A nanobody against a DUF2442 domain protein

An arginine on a helix stands out at this site on the DUF2442 domain-containing protein from Rhodoplanes serenus. Around it lie nonpolar side chains from helix, strand and loop, interspersed with acidic residues. The binder is a nanobody, numbered sequentially along its chain. All structures and binding outcomes here come from computation, and none is measured.

Target sequence: MTAGTLHIVAAEPVLHGVLKLTWDDGYEGIVDLRGIMAHGDIFTPLRDPASFKTVHVSPFGHSIYWGEEGDETVDFGCDRLRDLAEQQAALLARAS

Starting nanobody: EVQLVESGGGLVQAGGSLRLSCVASGITIIGSYMAWYRQPPGNERDWVATISKKKTDYADSVKGRFTVSRDNAKNTLYLQMNSLEPEDTATYYCWDLFKNIWGQGTLVTVSS

Predicted complex (target, then binder):
């Protein structure tokens, strides 16, 4: 069932701090990064709306990143992003 | 299942040092964004520090006094706290930014 091939094929900024991601298994999920990016200089590229929009999917979909490939200022792994998307969707379902 | 367990808190005099530990199970912390937060008595949780695979970052109030590190072999995150002040009194929590889970916390009390 789990193939270990959950790679990101698309990353779309839908508002500042929020992305719609598509994985190669067909799952589409919203990830809200605003809590993650709220503190510290590490996440400065995410807090500038113009910089946030420059998000890239790595060549094989293992991560998304901001900055130059190979010298990324921020990067998030595809498996960690999937965990976050599913967790955030589950939390919203409980709150409703 | 993922658990984070903090330890190492206690009573220490101002100017003293403590090292807190956060042992993770059910998740590998290598390369993860992990953070320390603290909750002073009667207040909201405040961000203390974040560690990524390349960088660490600290709240202004703790810069130069606190250091975050991790031991990947032990799947453990550390917070070294030096030059402690009474205002550092709080329950300290580690946090996995992507799982949005918290440990139970470890209490640090700094007396004057």
């Amino acid at each position: 069932m789990t193939a270990g091939t959950l790679h990101i094929v698309a990353a779309e900024p839908v508002l500042h701090g929020v992305l719609k991601l598509t994985w190669d298994d067909g799952y589409e999920g919203i990830v809200d990064l605003r809590g993650i990016m709220a503190h510290g200089d590490i996440f400065t590229p995410l807090r500038d709306p113009a910089s946030f929009k420059t998000v890239h999917v790595s060549p094989f979909g293992h991560s998304i990143y901001w900055g130059e490939e190979g010298d990324e200022t921020v990067d998030f792994g595809c498996d960690r992003l999937r965990d976050l998307a599913e967790q955030q969707a589950a939390l919203l379902a409980r709150a409703s | 299942e993922v658990q984070l367990v903090e330890s190492g808190g206690g009573l220490v005099q101002a100017g003293g040092s403590l090292r807190l530990s956060c042992v993770a199970s059910g998740i590998t912390i290598i390369g993860s964004y992990m953070a320390w937060y603290r909750q002073p008595p009667g207040n909201e949780r405040d961000w203390v520090a974040t560690i990524s695979k390349k960088k660490t970052d600290y709240a202004d109030s703790v810069k130069g006094r606190f250091t975050v590190s991790r031991d990947n072999a032990k799947n453990t995150l550390y917070l070294q706290m030096n030059s402690l002040e009474p205002e550092d009194t709080a329950t300290y929590y580690c946090w996995d930014l992507f799982k949005n889970i918290w440990g139970q916390g470890t209490l640090v009390t700094v007396s004057s």

Each trial makes one substitution in the parent, the best design so far, and is compared with it.

Trial 1. The binder's Tyr33, in CDR1, packs against the target's Phe43 and Phe76. Does changing tyrosine 33 to tryptophan damage predicted binding? Result: It doesn't; binding is about the same, and the parent stays. Tryptophan keeps those contacts, adds the target's Ile42 and Val74, and hydrogen-bonds to the Asp75 backbone. The binder's Lys53 loses its salt bridge to Asp75, however, which may cancel the gain.

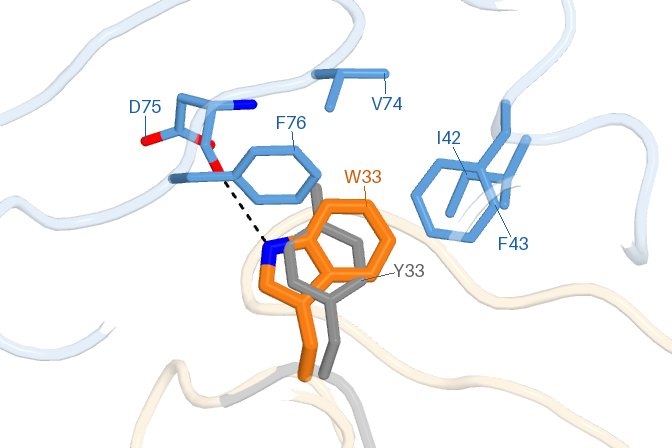
Tyrosine 33 to tryptophan near Ile42, Phe43, Asp75 and Phe76, with the old side chain gray, the new one orange and target residues blue. The close-ups each come from a single predicted structure, whose polar contacts are dashed; some don't hold up in repeat predictions, and the text doesn't count them.

Trial 2. In CDR3, the binder's Asn100 only grazes the target's Gln87. Is the asparagine 100 to glycine variant predicted to bind less well than the parent? Result: No, about as well, and the parent is kept. Glycine makes no steady contact, and the binder's Lys99 loses its salt bridge to the target's Asp83. Neither interaction seems essential here.

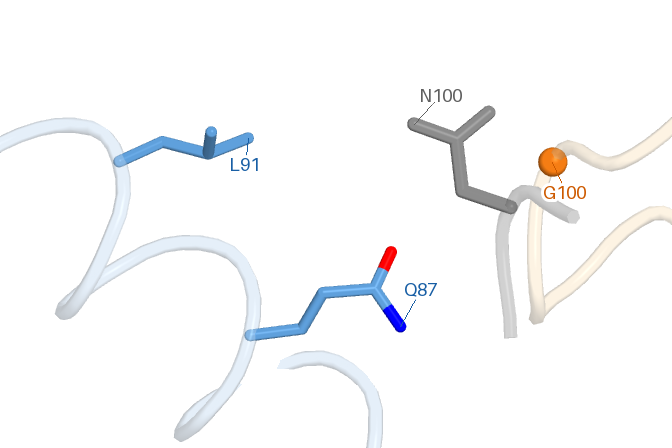
Asparagine 100 to glycine, with the target's Gln87 and Leu91.

Trial 3. Return to the binder's Tyr33, lying against the target's Phe43 and Phe76. Would tyrosine 33 to threonine likely compromise the binder's hold? Result: Yes, the predicted hold is far weaker, and the substitution is dropped. No reliable pose emerges. A short, branched side chain probably cannot cover the phenylalanines as tyrosine or tryptophan does.

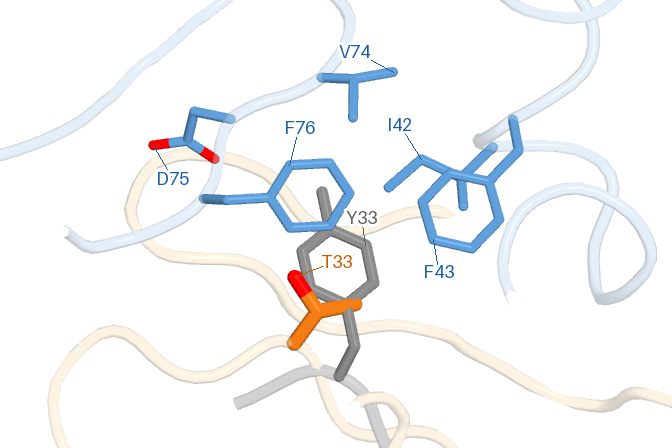
Tyrosine 33 to threonine, with the target's Ile42, Phe43 and Phe76.

Trial 4. The binder's Leu97, in CDR3, rests on the target's Ile36 and Phe43. Does leucine 97 to tryptophan harm modelled binding? Result: It does; binding suffers, so leucine stays. The variant cannot be placed with confidence. Tryptophan suits nonpolar neighbours chemically, but its fused rings may be too bulky for this space.

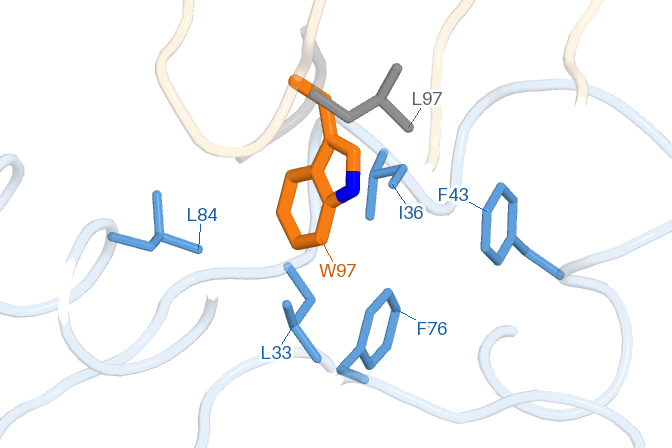
Leucine 97 to tryptophan, with the target's Ile36, Phe43 and Phe76.

Trial 5. Consider the same leucine and its nonpolar target partners, Ile36 and Phe43. Is the leucine 97 to asparagine variant expected to bind less well than the parent? Result: Yes, less well, and it is set aside. Its pose is uncertain. Asparagine is close to leucine in size, so the likely cost is putting a polar amide against side chains that offer it no hydrogen bonds.

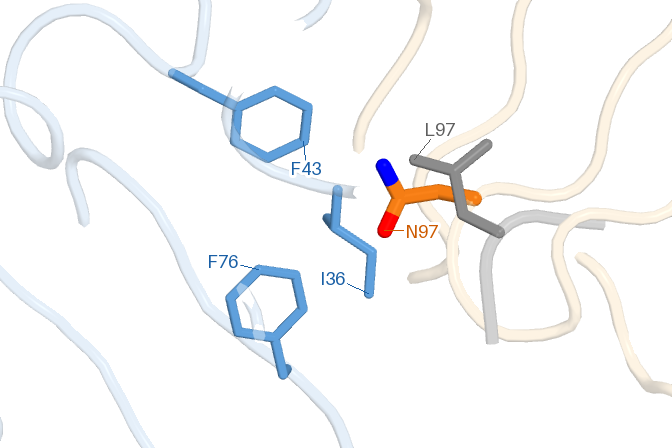
Leucine 97 to asparagine, with the target's Ile36, Phe43 and Phe76.

Trial 6. The binder's Leu97 still meets the target's Ile36 and Phe43. Would leucine 97 to tyrosine be likely to loosen the hold? Result: Unlikely; the predicted hold is about the same, and leucine is retained. Tyrosine packs against the same residues. The position apparently needs a nonpolar surface and has room for a single ring.

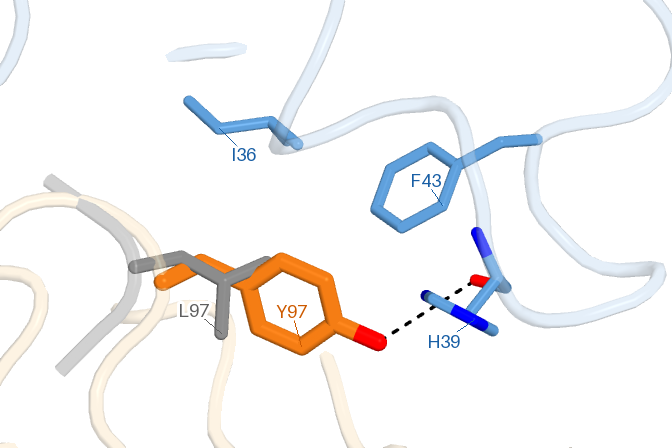
Leucine 97 to tyrosine, with the target's Ile36, His39 and Phe43.

Trial 7. The binder's Asp96, in CDR3, forms a salt bridge with the target's Arg80, the arginine on the helix. Does aspartate 96 to tyrosine damage predicted binding? Result: It does, severely, and the parent stands. No dependable pose is found. Tyrosine removes the negative charge that pairs with the arginine and adds considerable bulk, and either could be responsible.

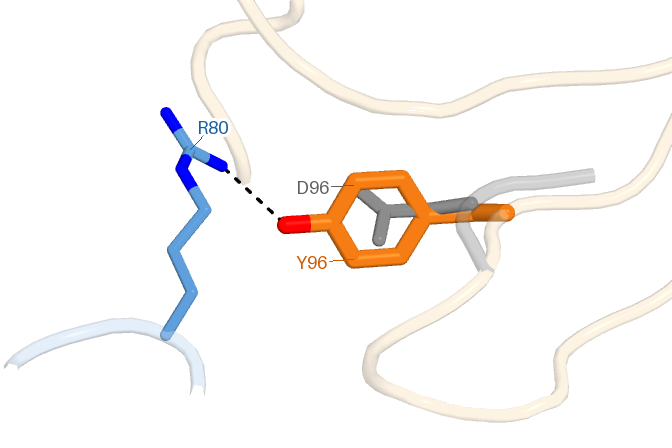
Aspartate 96 to tyrosine, with the target's Arg80.

Trial 8. The binder's Asn100 has only its glancing contact with the target's Gln87. Is the asparagine 100 to glutamine variant computed to bind less well? Result: No, about as well, and asparagine stays. The longer amide merely brushes the target's Leu84 and Gln87. Together with the glycine variant, this suggests a peripheral position that contributes little.

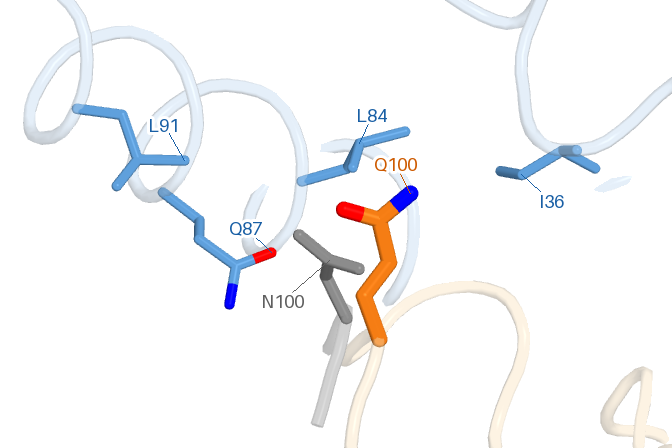
Asparagine 100 to glutamine, with the target's Leu84 and Gln87.

Trial 9. The binder's Phe98, in CDR3, sits among the target's Ile36, Phe76, Arg80, Leu81 and Leu84. Would phenylalanine 98 to serine likely compromise the hold? Result: Yes, the modelled hold is much weaker, and serine is discarded. The complex has no trustworthy pose. A small polar side chain presumably leaves this largely nonpolar pocket unfilled.

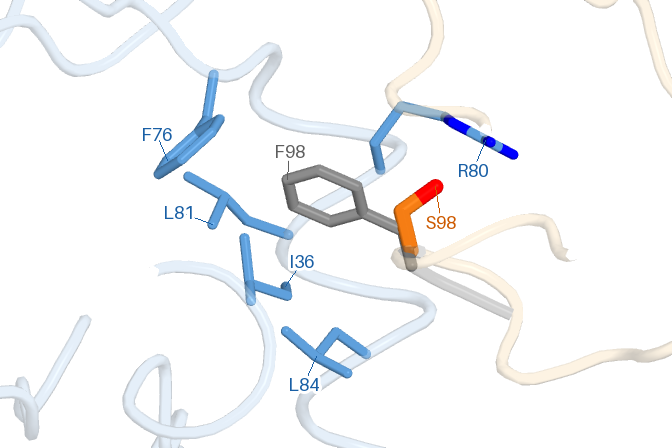
Phenylalanine 98 to serine, laid onto the parent's pose, with the target's Ile36, Phe76, Arg80, Leu81 and Leu84.

Trial 10. In CDR2, the binder's Thr50 packs against the target's Ile42. Does threonine 50 to valine impair predicted binding? Result: It does; binding suffers, and threonine remains. The placement becomes uncertain. The contacts do not explain this, since valine has nearly the same shape and should suit isoleucine. The hydroxyl may have a structural role within the nanobody.

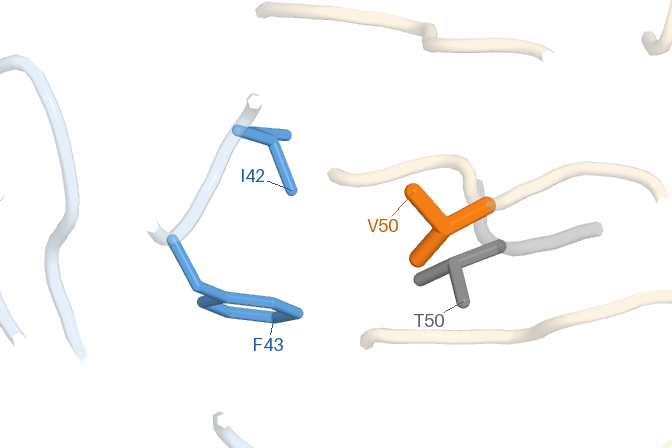
Threonine 50 to valine, with the target's Ile42 and Phe43.

Trial 11. The binder's Asp57, in CDR2, lies along the target's Gly40, Asp41 and Ile42. It hydrogen-bonds to the backbone of Asp41 and Ile42, despite sharing Asp41's charge. Is the aspartate 57 to leucine variant predicted to bind less well? Result: Yes, less well, so it is not adopted. No pose is well supported. Leucine removes the like charge but cannot make side-chain hydrogen bonds, which probably matter more.

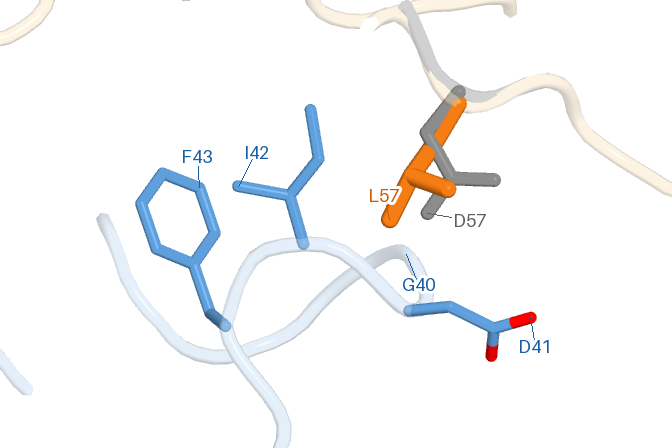
Aspartate 57 to leucine, laid onto the parent's pose, with the target's Gly40, Asp41 and Ile42.

Trial 12. Look again at the binder's Phe98, surrounded by the target's Ile36, Phe76, Arg80, Leu81 and Leu84. Would phenylalanine 98 to leucine likely compromise the hold? Result: Unlikely; the predicted hold tightens, and this variant becomes the parent. Leucine keeps Ile36, Phe76 and Arg80 but gives up Leu81 and Leu84, while the backbone of the binder's Thr28 gains a hydrogen bond to Arg80. Unlike serine, leucine preserves nonpolar packing, and its smaller size may let the nanobody settle more comfortably.

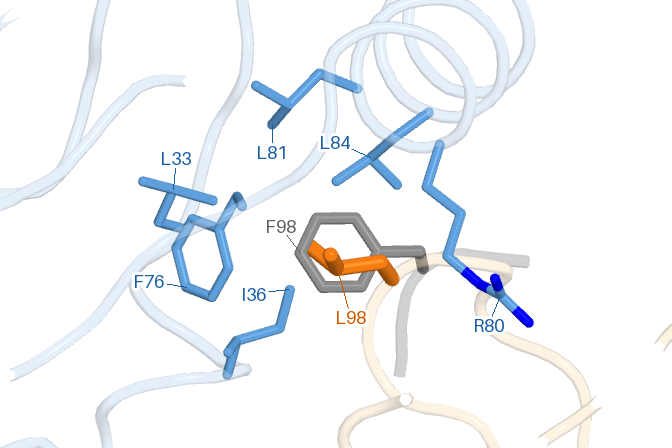
Phenylalanine 98 to leucine, with the target's Ile36, Phe76, Arg80, Leu81 and Leu84.

Trial 13. In the new parent, the binder's Tyr33 packs against the target's Ile42, Phe43 and Phe76 and hydrogen-bonds to the Asp75 backbone. Does tyrosine 33 to tryptophan damage predicted binding here? Result: It does, badly, and tyrosine stays. The model finds no convincing pose. The same substitution was neutral beside Phe98 in the binder, so the fit with Leu98 may leave less room for a larger ring.

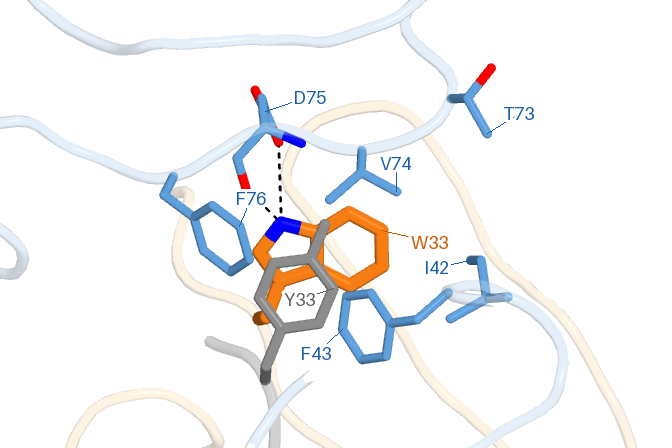
Tyrosine 33 to tryptophan, with the target's Ile42, Phe43, Asp75 and Phe76.

Trial 14. The binder's Asp57 still lies against the target's Gly40 and bonds to the backbone of Asp41 and Ile42. Is the aspartate 57 to serine variant expected to bind less well than the parent? Result: Yes, far less well, and it is dropped. Its position on the target is unresolved. Serine can form hydrogen bonds, but a short, neutral hydroxyl is probably a poor replacement for a carboxylate.

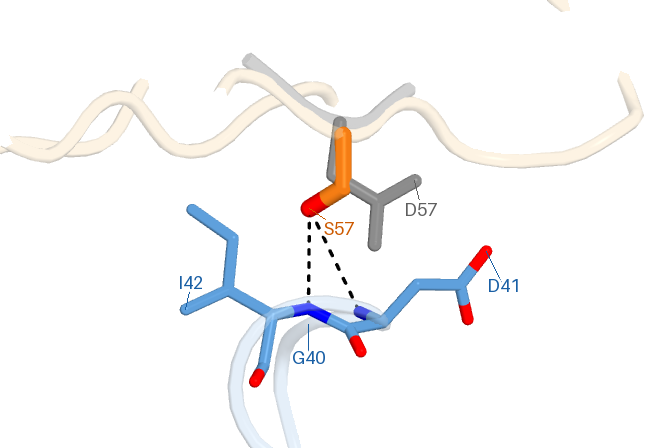
Aspartate 57 to serine, with the target's Gly40, Asp41 and Ile42.

Trial 15. The binder's Lys55, in CDR2, leans on the target's Ile42. Would lysine 55 to glycine be likely to weaken the hold? Result: Yes, the predicted hold weakens, and lysine is kept. Glycine hardly reaches Ile42, and the binder's Thr50 loses its contact there too. Lysine's hydrocarbon stem probably helps cover the isoleucine, and glycine may also make the loop more flexible.

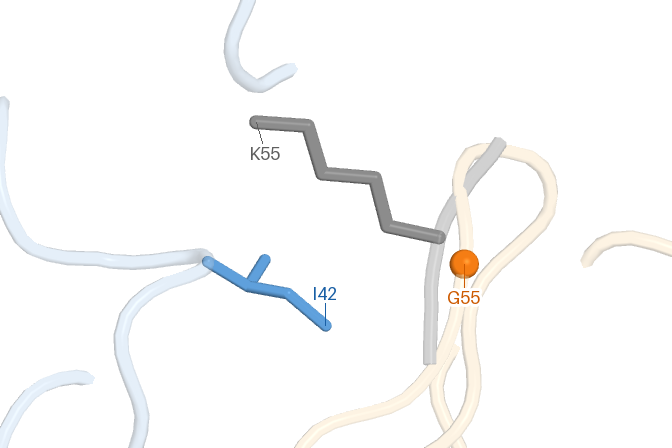
Lysine 55 to glycine, with the target's Ile42.

Trial 16. The binder's Ser32, in CDR1, hydrogen-bonds to the target's Arg80 in the starting design but only skims it in the current parent. Does serine 32 to glutamine damage modelled binding? Result: It doesn't; binding improves, and the variant becomes the parent, carrying Gln32 and Leu98. Glutamine both hydrogen-bonds to Arg80 and packs against it. Its extra length probably brings the amide oxygen within reach of the arginine's charged end.

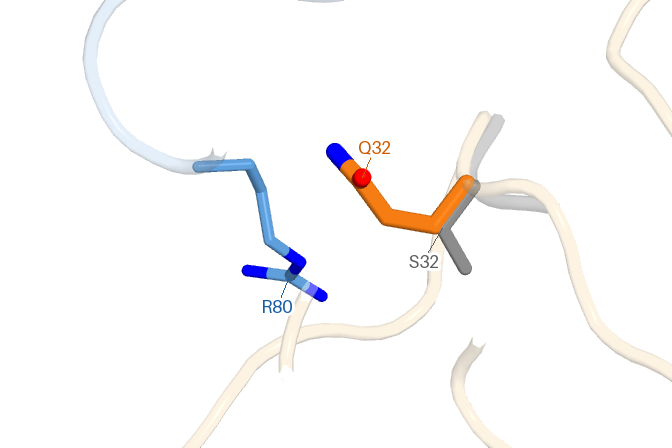
Serine 32 to glutamine, with the target's Arg80.

Trial 17. The binder's Tyr33 retains its packing on the target's Ile42, Phe43 and Phe76 and its bond to the Asp75 backbone. Is the tyrosine 33 to phenylalanine variant predicted to bind less well? Result: Yes, much less well, so tyrosine remains. The ring touches Phe43, Val74 and Phe76 but loses Ile42 and the hydrogen bond. The binder's Lys53 loses its salt bridge to Asp75, its Lys54 loses a bond to the Glu72 backbone, and its Trp95 shifts from Ile36 to His39. The hydroxyl seems to keep this part of the interface aligned.

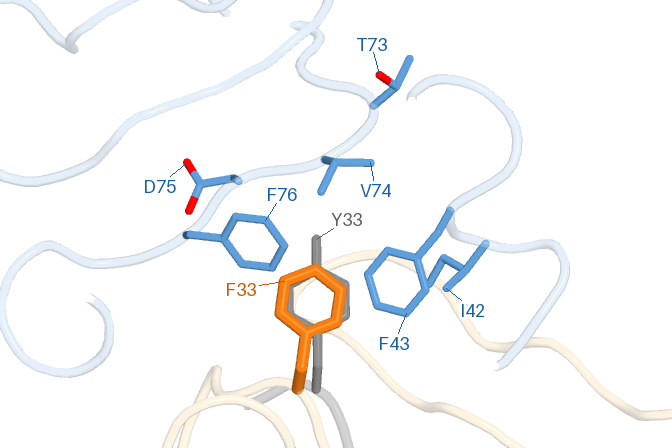
Tyrosine 33 to phenylalanine, with the target's Ile42, Phe43, Val74, Asp75 and Phe76.

Trial 18. The binder's Leu97, now next to Leu98, continues to pack against the target's Ile36 and Phe43. Would leucine 97 to tryptophan likely compromise this parent's hold? Result: Yes, the predicted loss is large, and the substitution is discarded. No credible pose is obtained. A smaller neighbour apparently does not make room for the fused rings.

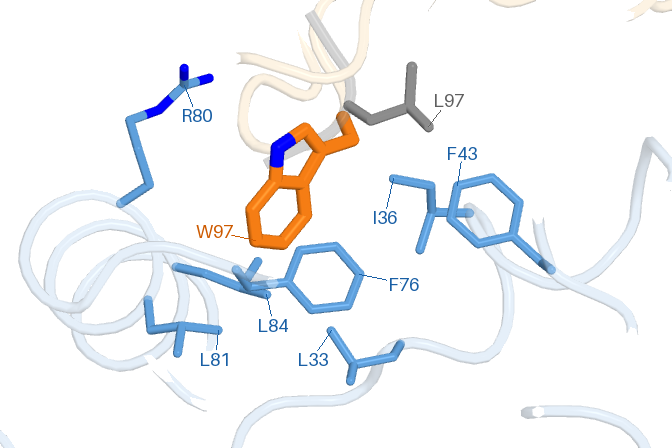
Leucine 97 to tryptophan, with the target's Ile36, Phe43 and Phe76.

Trial 19. The binder's Asp57 bonds to the backbone of the target's Asp41 and Ile42, close to Asp41's negative charge. Does aspartate 57 to asparagine damage predicted binding? Result: It does, greatly, and the parent stands. The pose is again doubtful. Asparagine keeps the shape but swaps a charged oxygen for a hydrogen-bond donor. With leucine and serine also losing ground, the likely requirement is a carboxylate accepting bonds from backbone NH groups.

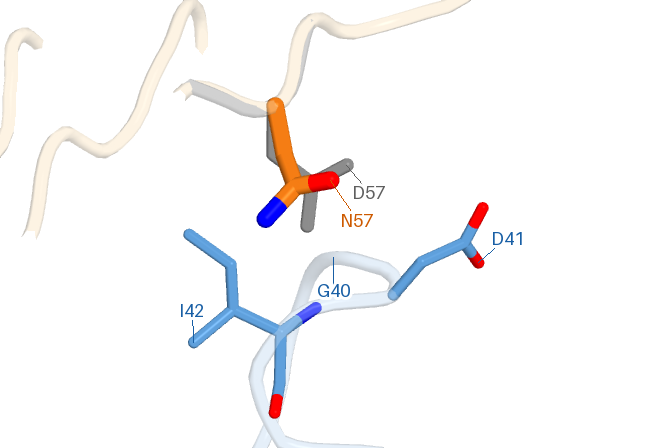
Aspartate 57 to asparagine, laid onto the parent's pose, with the target's Gly40, Asp41 and Ile42.

The best design overall comes from trial 16 and combines phenylalanine 98 to leucine with serine 32 to glutamine. It is predicted to bind far better than the starting nanobody, although confidence in its modelled interface is only moderate.

Final nanobody: EVQLVESGGGLVQAGGSLRLSCVASGITIIGQYMAWYRQPPGNERDWVATISKKKTDYADSVKGRFTVSRDNAKNTLYLQMNSLEPEDTATYYCWDLLKNIWGQGTLVTVSS

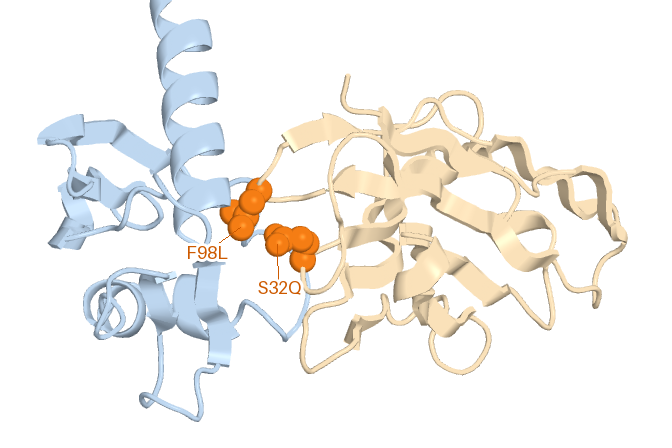
The whole final complex, with the target pale blue, the binder pale orange and the changed side chains, Gln32 and Leu98, as orange spheres.

What, then, does this target want from a binder? Around its Arg80, the predictions favor oxygen-bearing partners: aspartate at binder position 96, glutamine at 32 and the backbone of Thr28. Over its Ile36, Phe43 and Phe76, they favor nonpolar side chains of moderate size, with leucine at 98 and leucine at 97, where tyrosine also serves in the starting design. Position 33 is best left as tyrosine, whose ring covers the phenylalanines and whose hydroxyl appears to anchor it to the Asp75 backbone.

Along the target's loop from Gly40 to Ile42, the predictions favor aspartate at binder position 57, despite the neighbouring like charge, with Thr50 and Lys55 against Ile42. Position 100 appears tolerant, at least in the starting design. The predictions argue against small polar side chains at 33, 97 or 98, tryptophan at 97, either tryptophan or phenylalanine at 33 in the improved designs, and giving up the carboxylate at 57 or 96.